A nanobody against a sigma factor 54 DNA-binding domain

A phenylalanine on a helix marked the site, its ring joined by nearby isoleucines to form a greasy patch bordered by glutamines and lysines. The target was an RNA polymerase sigma factor 54 DNA-binding domain-containing protein from Gammaproteobacteria, and the binder was a nanobody of 126 residues. The structures were computed, not measured, so every effect on binding is a prediction.

Target sequence: MFFSSKVRTLGGGNCSSIVIKSFIKKIINTENHDKPFSDIQISSILNKQGLKVARRTVAKYREEMGFLSSSMRKKNYKLTFKGN

Starting nanobody: QVQLQESGGGLVQAGGSLRLSCAASGGTSGLYYMAWFRQAPGKAREFAAGINLILGLTDYEDSVKGRFTISRDNAKNTMYLQMNSLKPEDTAVYYCAAVYYNDDINERDPNDYEYWGKGTQVTVSS

Predicted structure:
């Protein structure tokens, strides 16, 4: 099921990263394409909800999940819209 | 322009329950946060419960935690407040509020909200 050669480690740290990654994904998937959320804004949203996460950690997790930076996401959203 | 309309208030005996509704209309796409505030006679408007519309995470003022449950129905653009085990000190006008994201927002501060309903009266008798 989730078994790959690099199975997740049992423990709070990996469970915490899985939760934070899922929230980063939710934020990016619901963002306004004209104003994508920056990594610092994502960090701020999470911190307000009690999830203490530095901007650098948000960037790391975002990149691990394959999401582009906010500026590149904005460019890609505009190219898709412009193609219409 | 976002418009909010509360309903479901009324008179109930202590220990009873009520469910408040807040229907949102008029350009609701992209709202960041919605909350219920309440104002007892002669008192300031105070945060009761809130929901982050992006993350689905909820927040409760300590005096209502465990008794009140906030939820939403995205298809109906409606937020709900289920109020159980009501006490006379819960008597207030309950206001629905909503706001778009900005870097300076304090979700518990009524002054940071852009859109408000007209309020619905909740009266809890002994």
């Amino acid at each position: 099921m989730f078994f790959s050669s690099k199975v997740r480690t049992l423990g709070g740290g990996n469970c915490s990263s899985i939760v934070i990654k899922s929230f980063i994904k939710k934020i990016i998937n619901t963002e306004n394409h004209d104003k994508p959320f920056s990594d610092i804004q994502i960090s701020s949203i999470l911190n307000k909800q009690g999830l203490k996460v530095a901007r650098r950690t948000v960037a790391k997790y975002r990149e691990e999940m394959g999401f582009l930076s906010s500026s590149m996401r904005k460019k890609n959203y505009k190219l898709t819209f412009k193609g219409n | 322009q976002v418009q909010l309309q509360e309903s479901g208030g009324g008179l109930v005996q202590a220990g009873g329950s009520l469910r408040l509704s807040c229907a949102a209309s008029g350009g609701t796409s992209g709202l960041y946060y919605m909350a219920w505030f309440r104002q007892a006679p002669g008192k300031a408007r105070e945060f009761a419960a809130g929901i982050n519309l992006i993350l689905g995470l909820t927040d409760y003022e300590d005096s209502v935690k465990g008794r009140f449950t906030i939820s939403r129905d995205n298809a109906k653009n409606t937020m709900y407040l289920q109020m159980n085990s009501l006490k006379p000190e819960d008597t207030a006008v309950y206001y629905c509020a909503a706001v778009y994201y900005n870097d300076d927002i304090n979700e518990r501060d009524p002054n940071d909200y852009e859109y408000w309903g007209k309020g619905t009266q909740v009266t809890v008798s002994s």

Numbering runs sequentially along each chain, without an antibody scheme. At the outset, the binder's CDR2 loop lay against target Phe23, Ile27, Phe37 and Gln49. CDR1 reached target Ile45, and CDR3 met target Phe37, Gln41, Ile45 and Lys48. Each variant was built on, and compared with, the best binder so far, which we will call the working design.

1. We begin with Leu55Ile in CDR2, where the leucine packed against target Phe23 and Ile27. With this mutation, the predicted verdict for binding was no real change, and the starting design stayed. Isoleucine kept both partners and added target Gln49, so the patch apparently accepted either branching pattern.

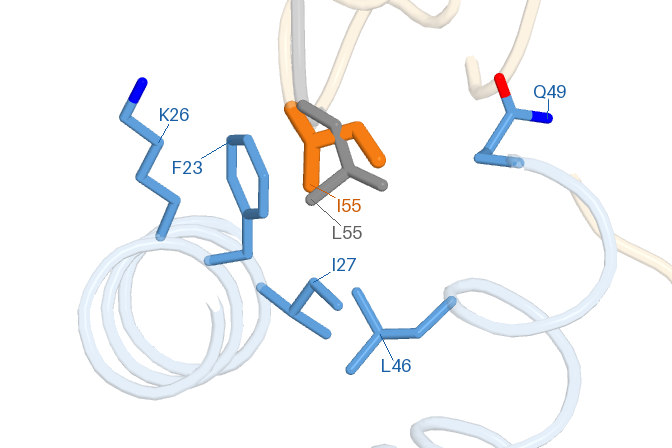
Leu55Ile by target Phe23, Ile27 and Gln49, with the old side chain in gray, the new one in orange and target residues in blue. In every panel, a dashed line is a polar contact in that particular model; a bond that most other predictions lack is treated as absent in the text.

2. Tyr32Phe came with Glu107Asp. The CDR1 tyrosine rested on target Ile45, while the CDR3 glutamate grazed target Lys48 and Gln49. Applied to this binder, the pair was predicted to be neutral, and it was not kept. Phenylalanine still met Ile45, suggesting that the ring sufficed there, and aspartate made no steady contact. New contacts elsewhere, including a hydrogen bond from binder Tyr33 to target Gln49, brought no net gain.

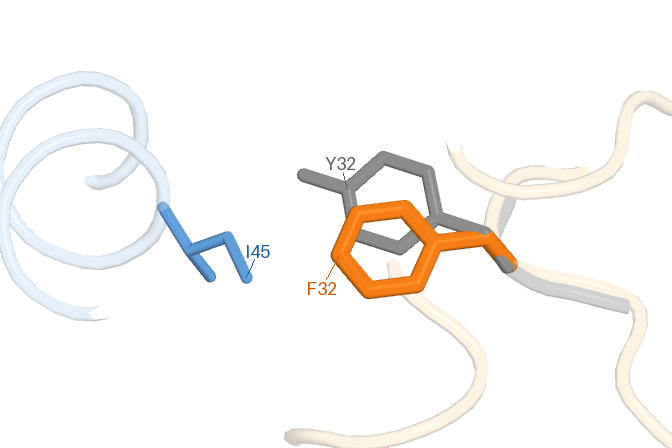
Tyr32Phe beside target Ile45.

3. Asn106Asp and Glu107Leu altered CDR3, where the asparagine had no steady partner and the glutamate only brushed target Lys48 and Gln49. In this binder, they boosted predicted binding, and the variant became the working design. Asp106 remained free of the target, and Leu107 brushed the same two residues. The contacts explained little, and neither mutation could take the credit alone.

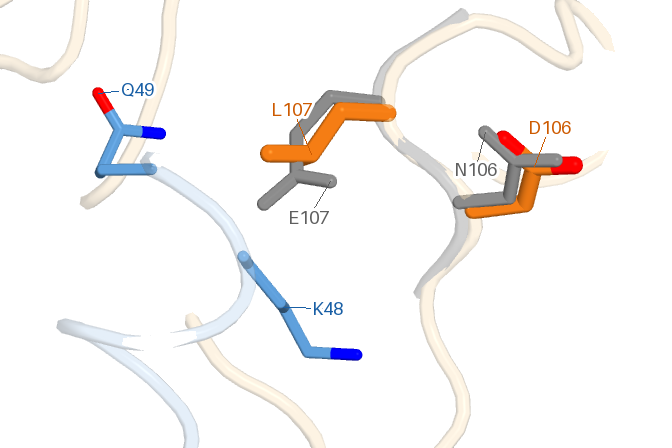
Asn106Asp and Glu107Leu with target Lys48 and Gln49.

4. Tyr33Ala removed a CDR1 ring that lightly touched target Gln49. For the binder carrying it, the modelled association was strongly disfavored relative to the working design. No reliable pose emerged. So faint a contact hardly explained this, but the ring may have supported the binder's own loops.

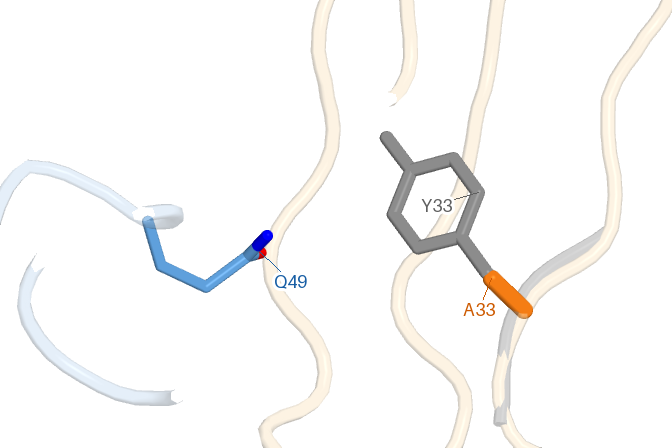
Tyr33Ala near target Gln49, laid onto the earlier design's pose.

5. Leu55Ile returned with Leu57Ile. Both CDR2 leucines lay on target Phe23, with the first also meeting target Ile27 and the second target Gln49. The predicted interaction suffered, and the pair was dropped. Both isoleucines kept their partners; Ile55 added Gln49, and Ile57 added target Val7 and Leu51. Since Leu55Ile had been neutral on the starting design, suspicion fell on position 57, where branching next to the backbone may have fitted poorly despite the extra contacts.

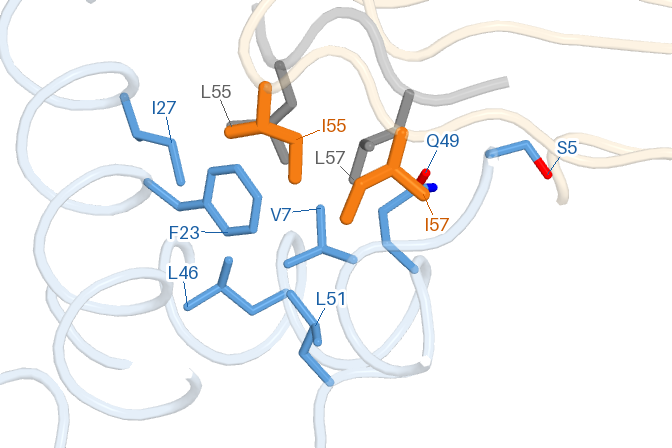
Leu55Ile and Leu57Ile among target Val7, Phe23, Ile27, Gln49 and Leu51.

6. Leu55Ile was then paired with Tyr101Thr. The leucine sat on target Phe23 and Ile27, and the CDR3 tyrosine spanned target Phe37, Gln41 and Ile45. With both introduced, the computed verdict was severe impairment. The complex could not be placed with confidence. Given the earlier tolerance of Ile55, the likelier cause was threonine, which is too small to cover the same surface as the ring.

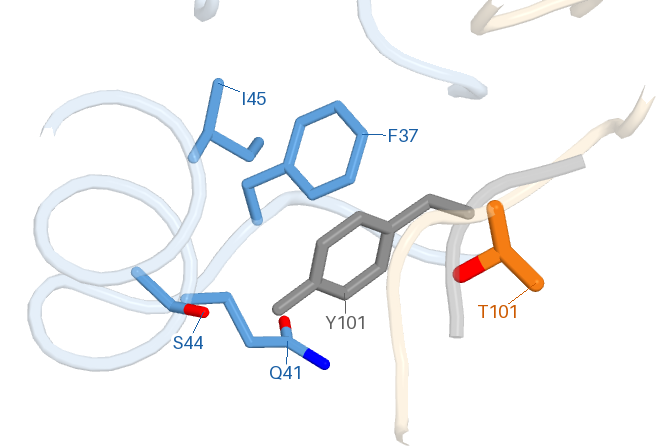
Tyr101Thr by target Phe37, Gln41 and Ile45, laid onto the earlier design's pose.

7. Asn102Arg and Asp106Asn changed two CDR3 residues without steady target contacts, the latter restoring the original asparagine. The pair was predicted to be beneficial, and it entered the working design, joining Leu107. Neither new residue engaged the target. An effect on loop shape or charge was possible, but the contacts offered no explanation.

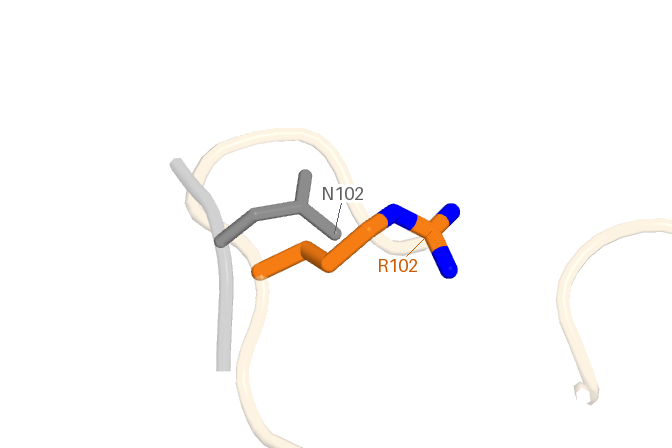
Asn102Arg, with no target residue close enough to be drawn.

8. Leu57Thr replaced the leucine lying against target Phe23 and Gln49. In this binder, it sharply reduced predicted binding and was set aside. Threonine still touched Phe23 and formed a hydrogen bond to Gln49, which binder Leu55 now also reached. The bond evidently did not make up for losing leucine's shape and nonpolar bulk.

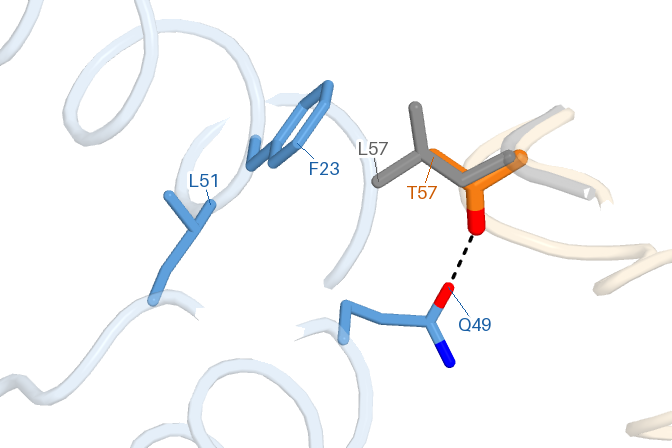
Leu57Thr with target Phe23, Gln49 and Leu51.

9. Ile54Asn came with Leu107Ile. The CDR2 isoleucine packed against target Ile27 and Phe37, while the leucine skimmed target Gln49. For this variant, the modelled association was heavily disfavored. The pose shifted: Asn54 kept Ile27 and hydrogen-bonded to target Thr30 but left Phe37, and Ile107 had no steady partner. Binder Leu57 lost target Phe23, and binder Asn52 lost Gln49. A polar amide on a greasy patch was a plausible cause, though it was not tested alone.

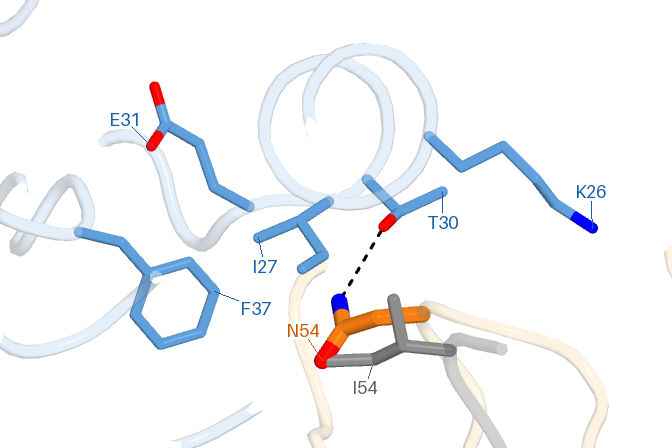
Ile54Asn near target Ile27, Thr30 and Phe37.

10. Leu57Arg and Tyr101Gln changed the leucine on target Phe23 and Gln49 and the tyrosine on target Phe37, Gln41 and Ile45. The predicted interaction suffered badly. No dependable pose was found. Each mutation put a flexible polar chain onto a largely hydrophobic surface, and either could have been responsible.

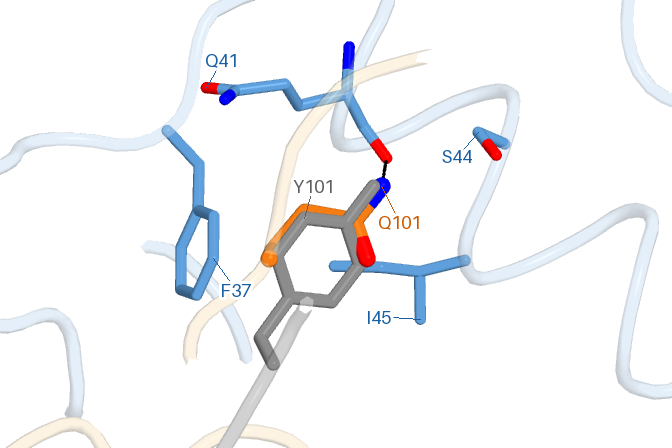
Tyr101Gln with target Phe37, Gln41, Ser44 and Ile45.

11. Tyr33Ile and Leu107Met replaced two residues that made only glancing contact with target Gln49. With these in place, the computed verdict was a large impairment. The model settled on no convincing complex. This echoed Tyr33Ala and hinted that position 33 needed its ring, although methionine may have contributed.

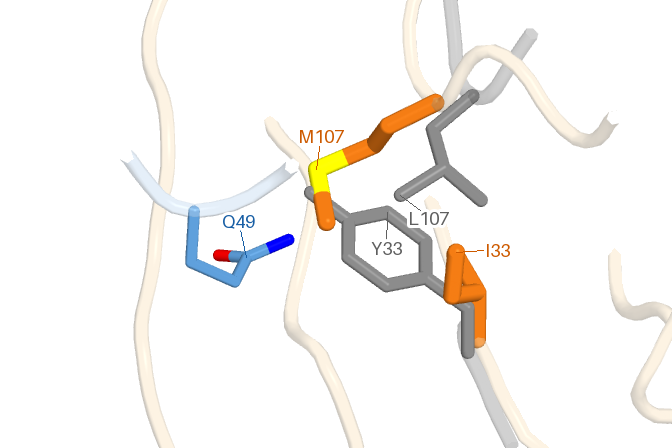
Tyr33Ile and Leu107Met near target Gln49.

12. Gly50Leu added a side chain in CDR2 where there had been no steady target contact. It was predicted to be beneficial, and the variant became the working design. Leucine only grazed target Gln49, but the pose shifted. Binder Asn52 gained a hydrogen bond to Gln49, and binder Tyr32 reached target Phe37. Binder Ile54 moved from target Ile27 and Phe37 to Thr30, while binder Tyr101 let go of target Gln41. The added bulk probably acted indirectly, by reseating the loops.

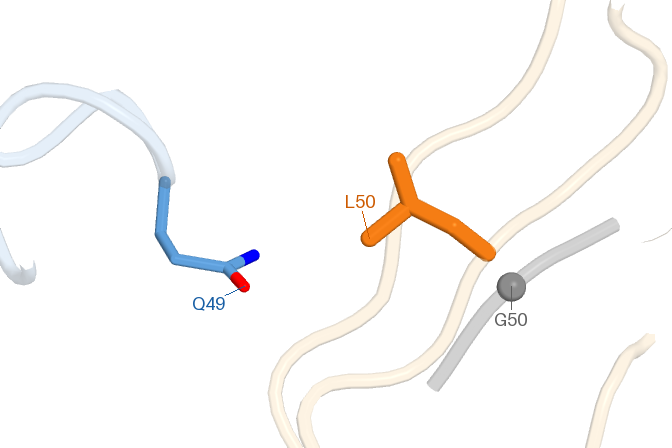
Gly50Leu beside target Gln49.

13. Leu50His came with Leu55Val. The first leucine lightly touched target Gln49, and the second now lay across target Phe23, Lys26 and Ile27. Together they reduced predicted binding, so both leucines stayed. Histidine and the backbone of binder Leu57 formed hydrogen bonds to Gln49, while binder Asn52 lost its own, and the shorter valine no longer reached Lys26. Either loss may have outweighed the new bonds.

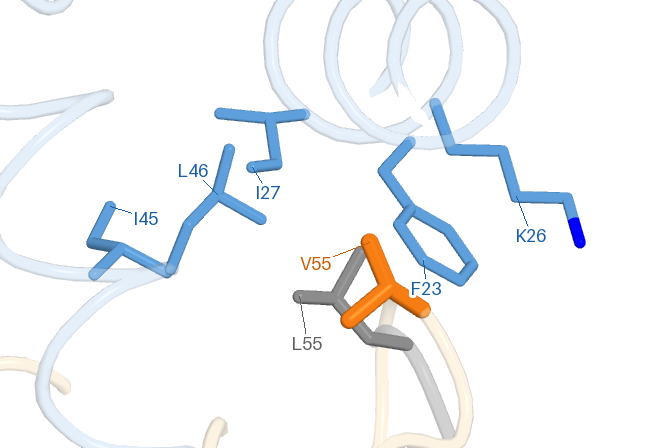
Leu55Val with target Phe23, Lys26 and Ile27.

14. Tyr32Lys exchanged the ring that now rested on target Phe37 and Ile45. For the binder carrying it, the computed association was far less favorable. Lysine gave up both partners and hydrogen-bonded to the backbone of target Thr30. Along with the earlier tolerance of phenylalanine, this suggested that position 32 served mainly through aromatic packing.

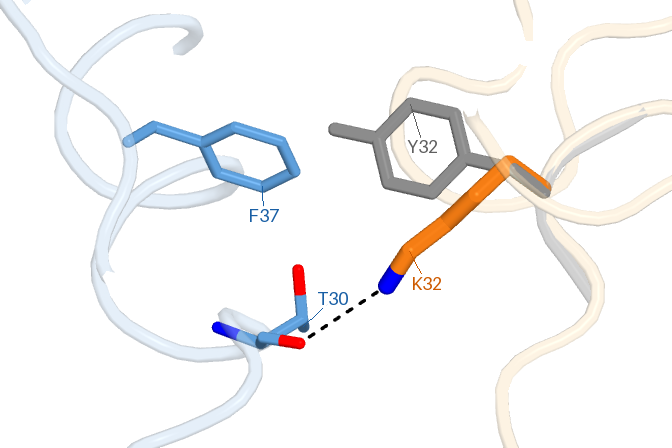
Tyr32Lys near target Thr30 and Phe37, with the old binder laid onto the new pose.

15. Tyr33Phe removed just the hydroxyl from a residue brushing target Ile45 and Gln49. The predicted interaction suffered, and tyrosine was retained. Phenylalanine brushed only Gln49. The penalty was smaller than with alanine or isoleucine in earlier designs, so both ring and hydroxyl seemed to matter, though the contacts did not show how.

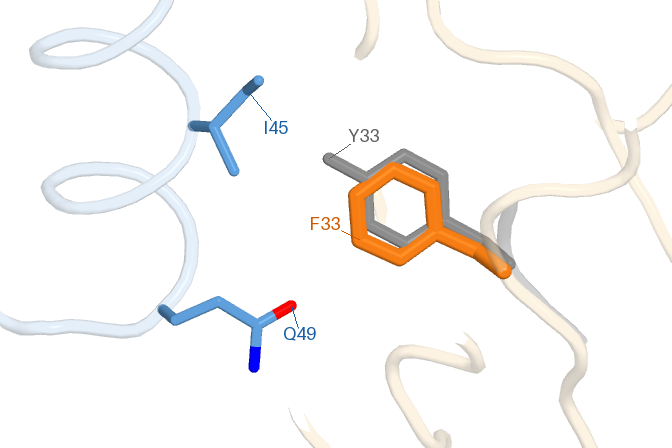
Tyr33Phe beside target Ile45 and Gln49.

16. Asn52Ile was combined with Ile105Thr. The asparagine packed against and hydrogen-bonded to target Gln49, and the CDR3 isoleucine leaned on target Lys48. With both introduced, the predicted verdict was a steep decline. No trustworthy pose remained. Isoleucine's side chain cannot form that bond, and threonine offers less surface to lysine's carbon chain, so both were suspects.

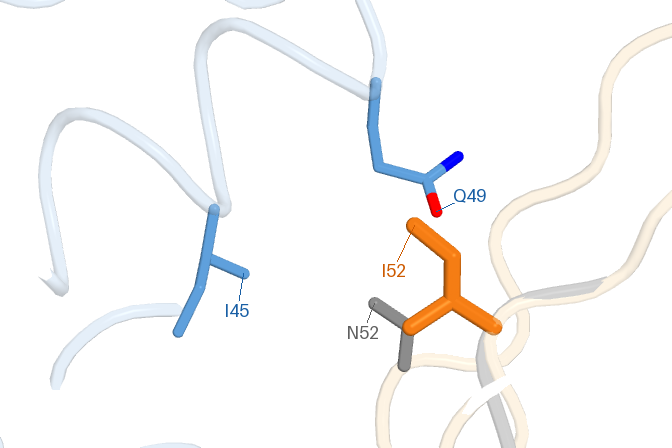
Asn52Ile by target Ile45 and Gln49, laid onto the earlier design's pose.

17. Leu57Phe and Ile105Val changed the leucine on target Phe23 and Gln49 and the isoleucine on target Lys48. They were predicted to be highly detrimental. Phenylalanine kept both partners and added target Leu51, but valine scarcely reached Lys48, and binder Asn52 lost its hydrogen bond to Gln49. The ring may have crowded that bond, or the smaller valine may have loosened CDR3.

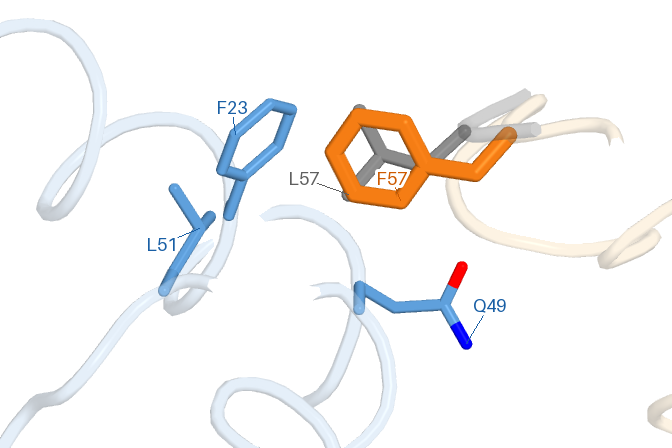
Leu57Phe among target Phe23, Gln49 and Leu51.

18. Leu55Arg and Leu57Arg replaced the two leucines that shared target Phe23 and between them touched target Lys26, Ile27 and Gln49. In this binder, they greatly reduced predicted binding. The model gave no credible pose. Two positive charges were probably ill suited to a hydrophobic patch edged by a lysine.

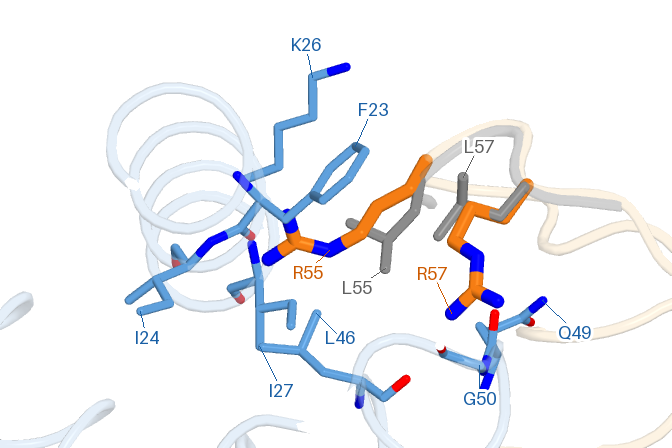
Leu55Arg and Leu57Arg near target Phe23, Lys26, Ile27 and Gln49, laid onto the earlier design's pose.

19. Asn52Leu and Leu55Phe replaced the asparagine bonded to target Gln49 and the leucine on target Phe23, Lys26 and Ile27. The modelled association was strongly disfavored, and the working design stood. The pose was again uncertain. Losing the amide may have been the cause, as in variant 16, but the bulkier ring could not be ruled out.

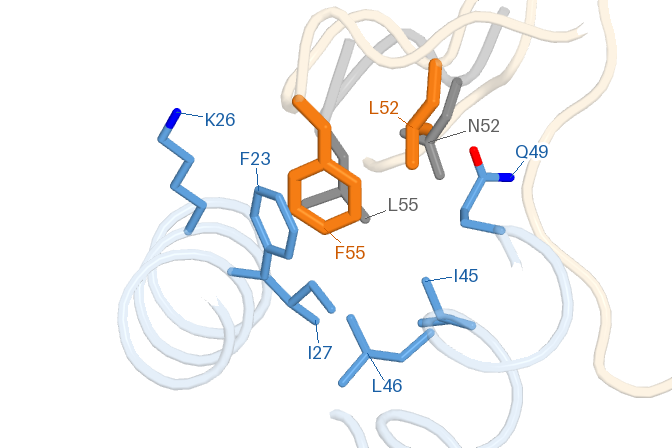
Asn52Leu and Leu55Phe with target Phe23, Lys26, Ile27 and Gln49.

The best design overall was variant 12, which differed from the start by Gly50Leu, Asn102Arg and Glu107Leu. It was predicted to bind far better than the starting nanobody, and its interface was modelled with confidence.

Final nanobody: QVQLQESGGGLVQAGGSLRLSCAASGGTSGLYYMAWFRQAPGKAREFAALINLILGLTDYEDSVKGRFTISRDNAKNTMYLQMNSLKPEDTAVYYCAAVYYRDDINLRDPNDYEYWGKGTQVTVSS

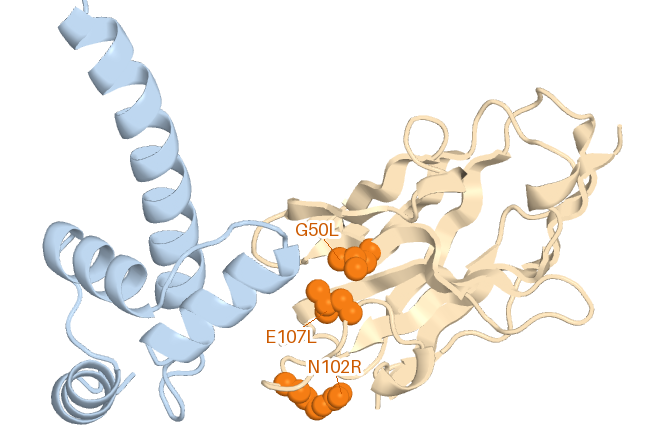
The final complex, with the target in pale blue, the binder in pale orange and side chains that differ from the start as orange spheres.

So what did this target want? The predictions favored aliphatic side chains around target Phe23: leucine at binder position 57, leucine or isoleucine at 55, and Ile54 alongside, against target Lys26 and Thr30. They favored aromatic rings at binder positions 32 and 101 over target Phe37 and Ile45. Binder Asn52 supplied a hydrogen bond to target Gln49, and binder Asp103 bonded to target Gln41 and, through the backbone, Lys48. Binder Ile105 and Leu107 packed against that lysine. Several of these preferences rested on paired mutations, and Asp103 was never varied.

Near the edge of the interface, the predictions favored Tyr33 and Leu50 in the binder, although both touched the target only lightly. They argued against placing charged or polar side chains on the hydrophobic patches, removing the aromatic rings, and giving up close packing for an extra hydrogen bond.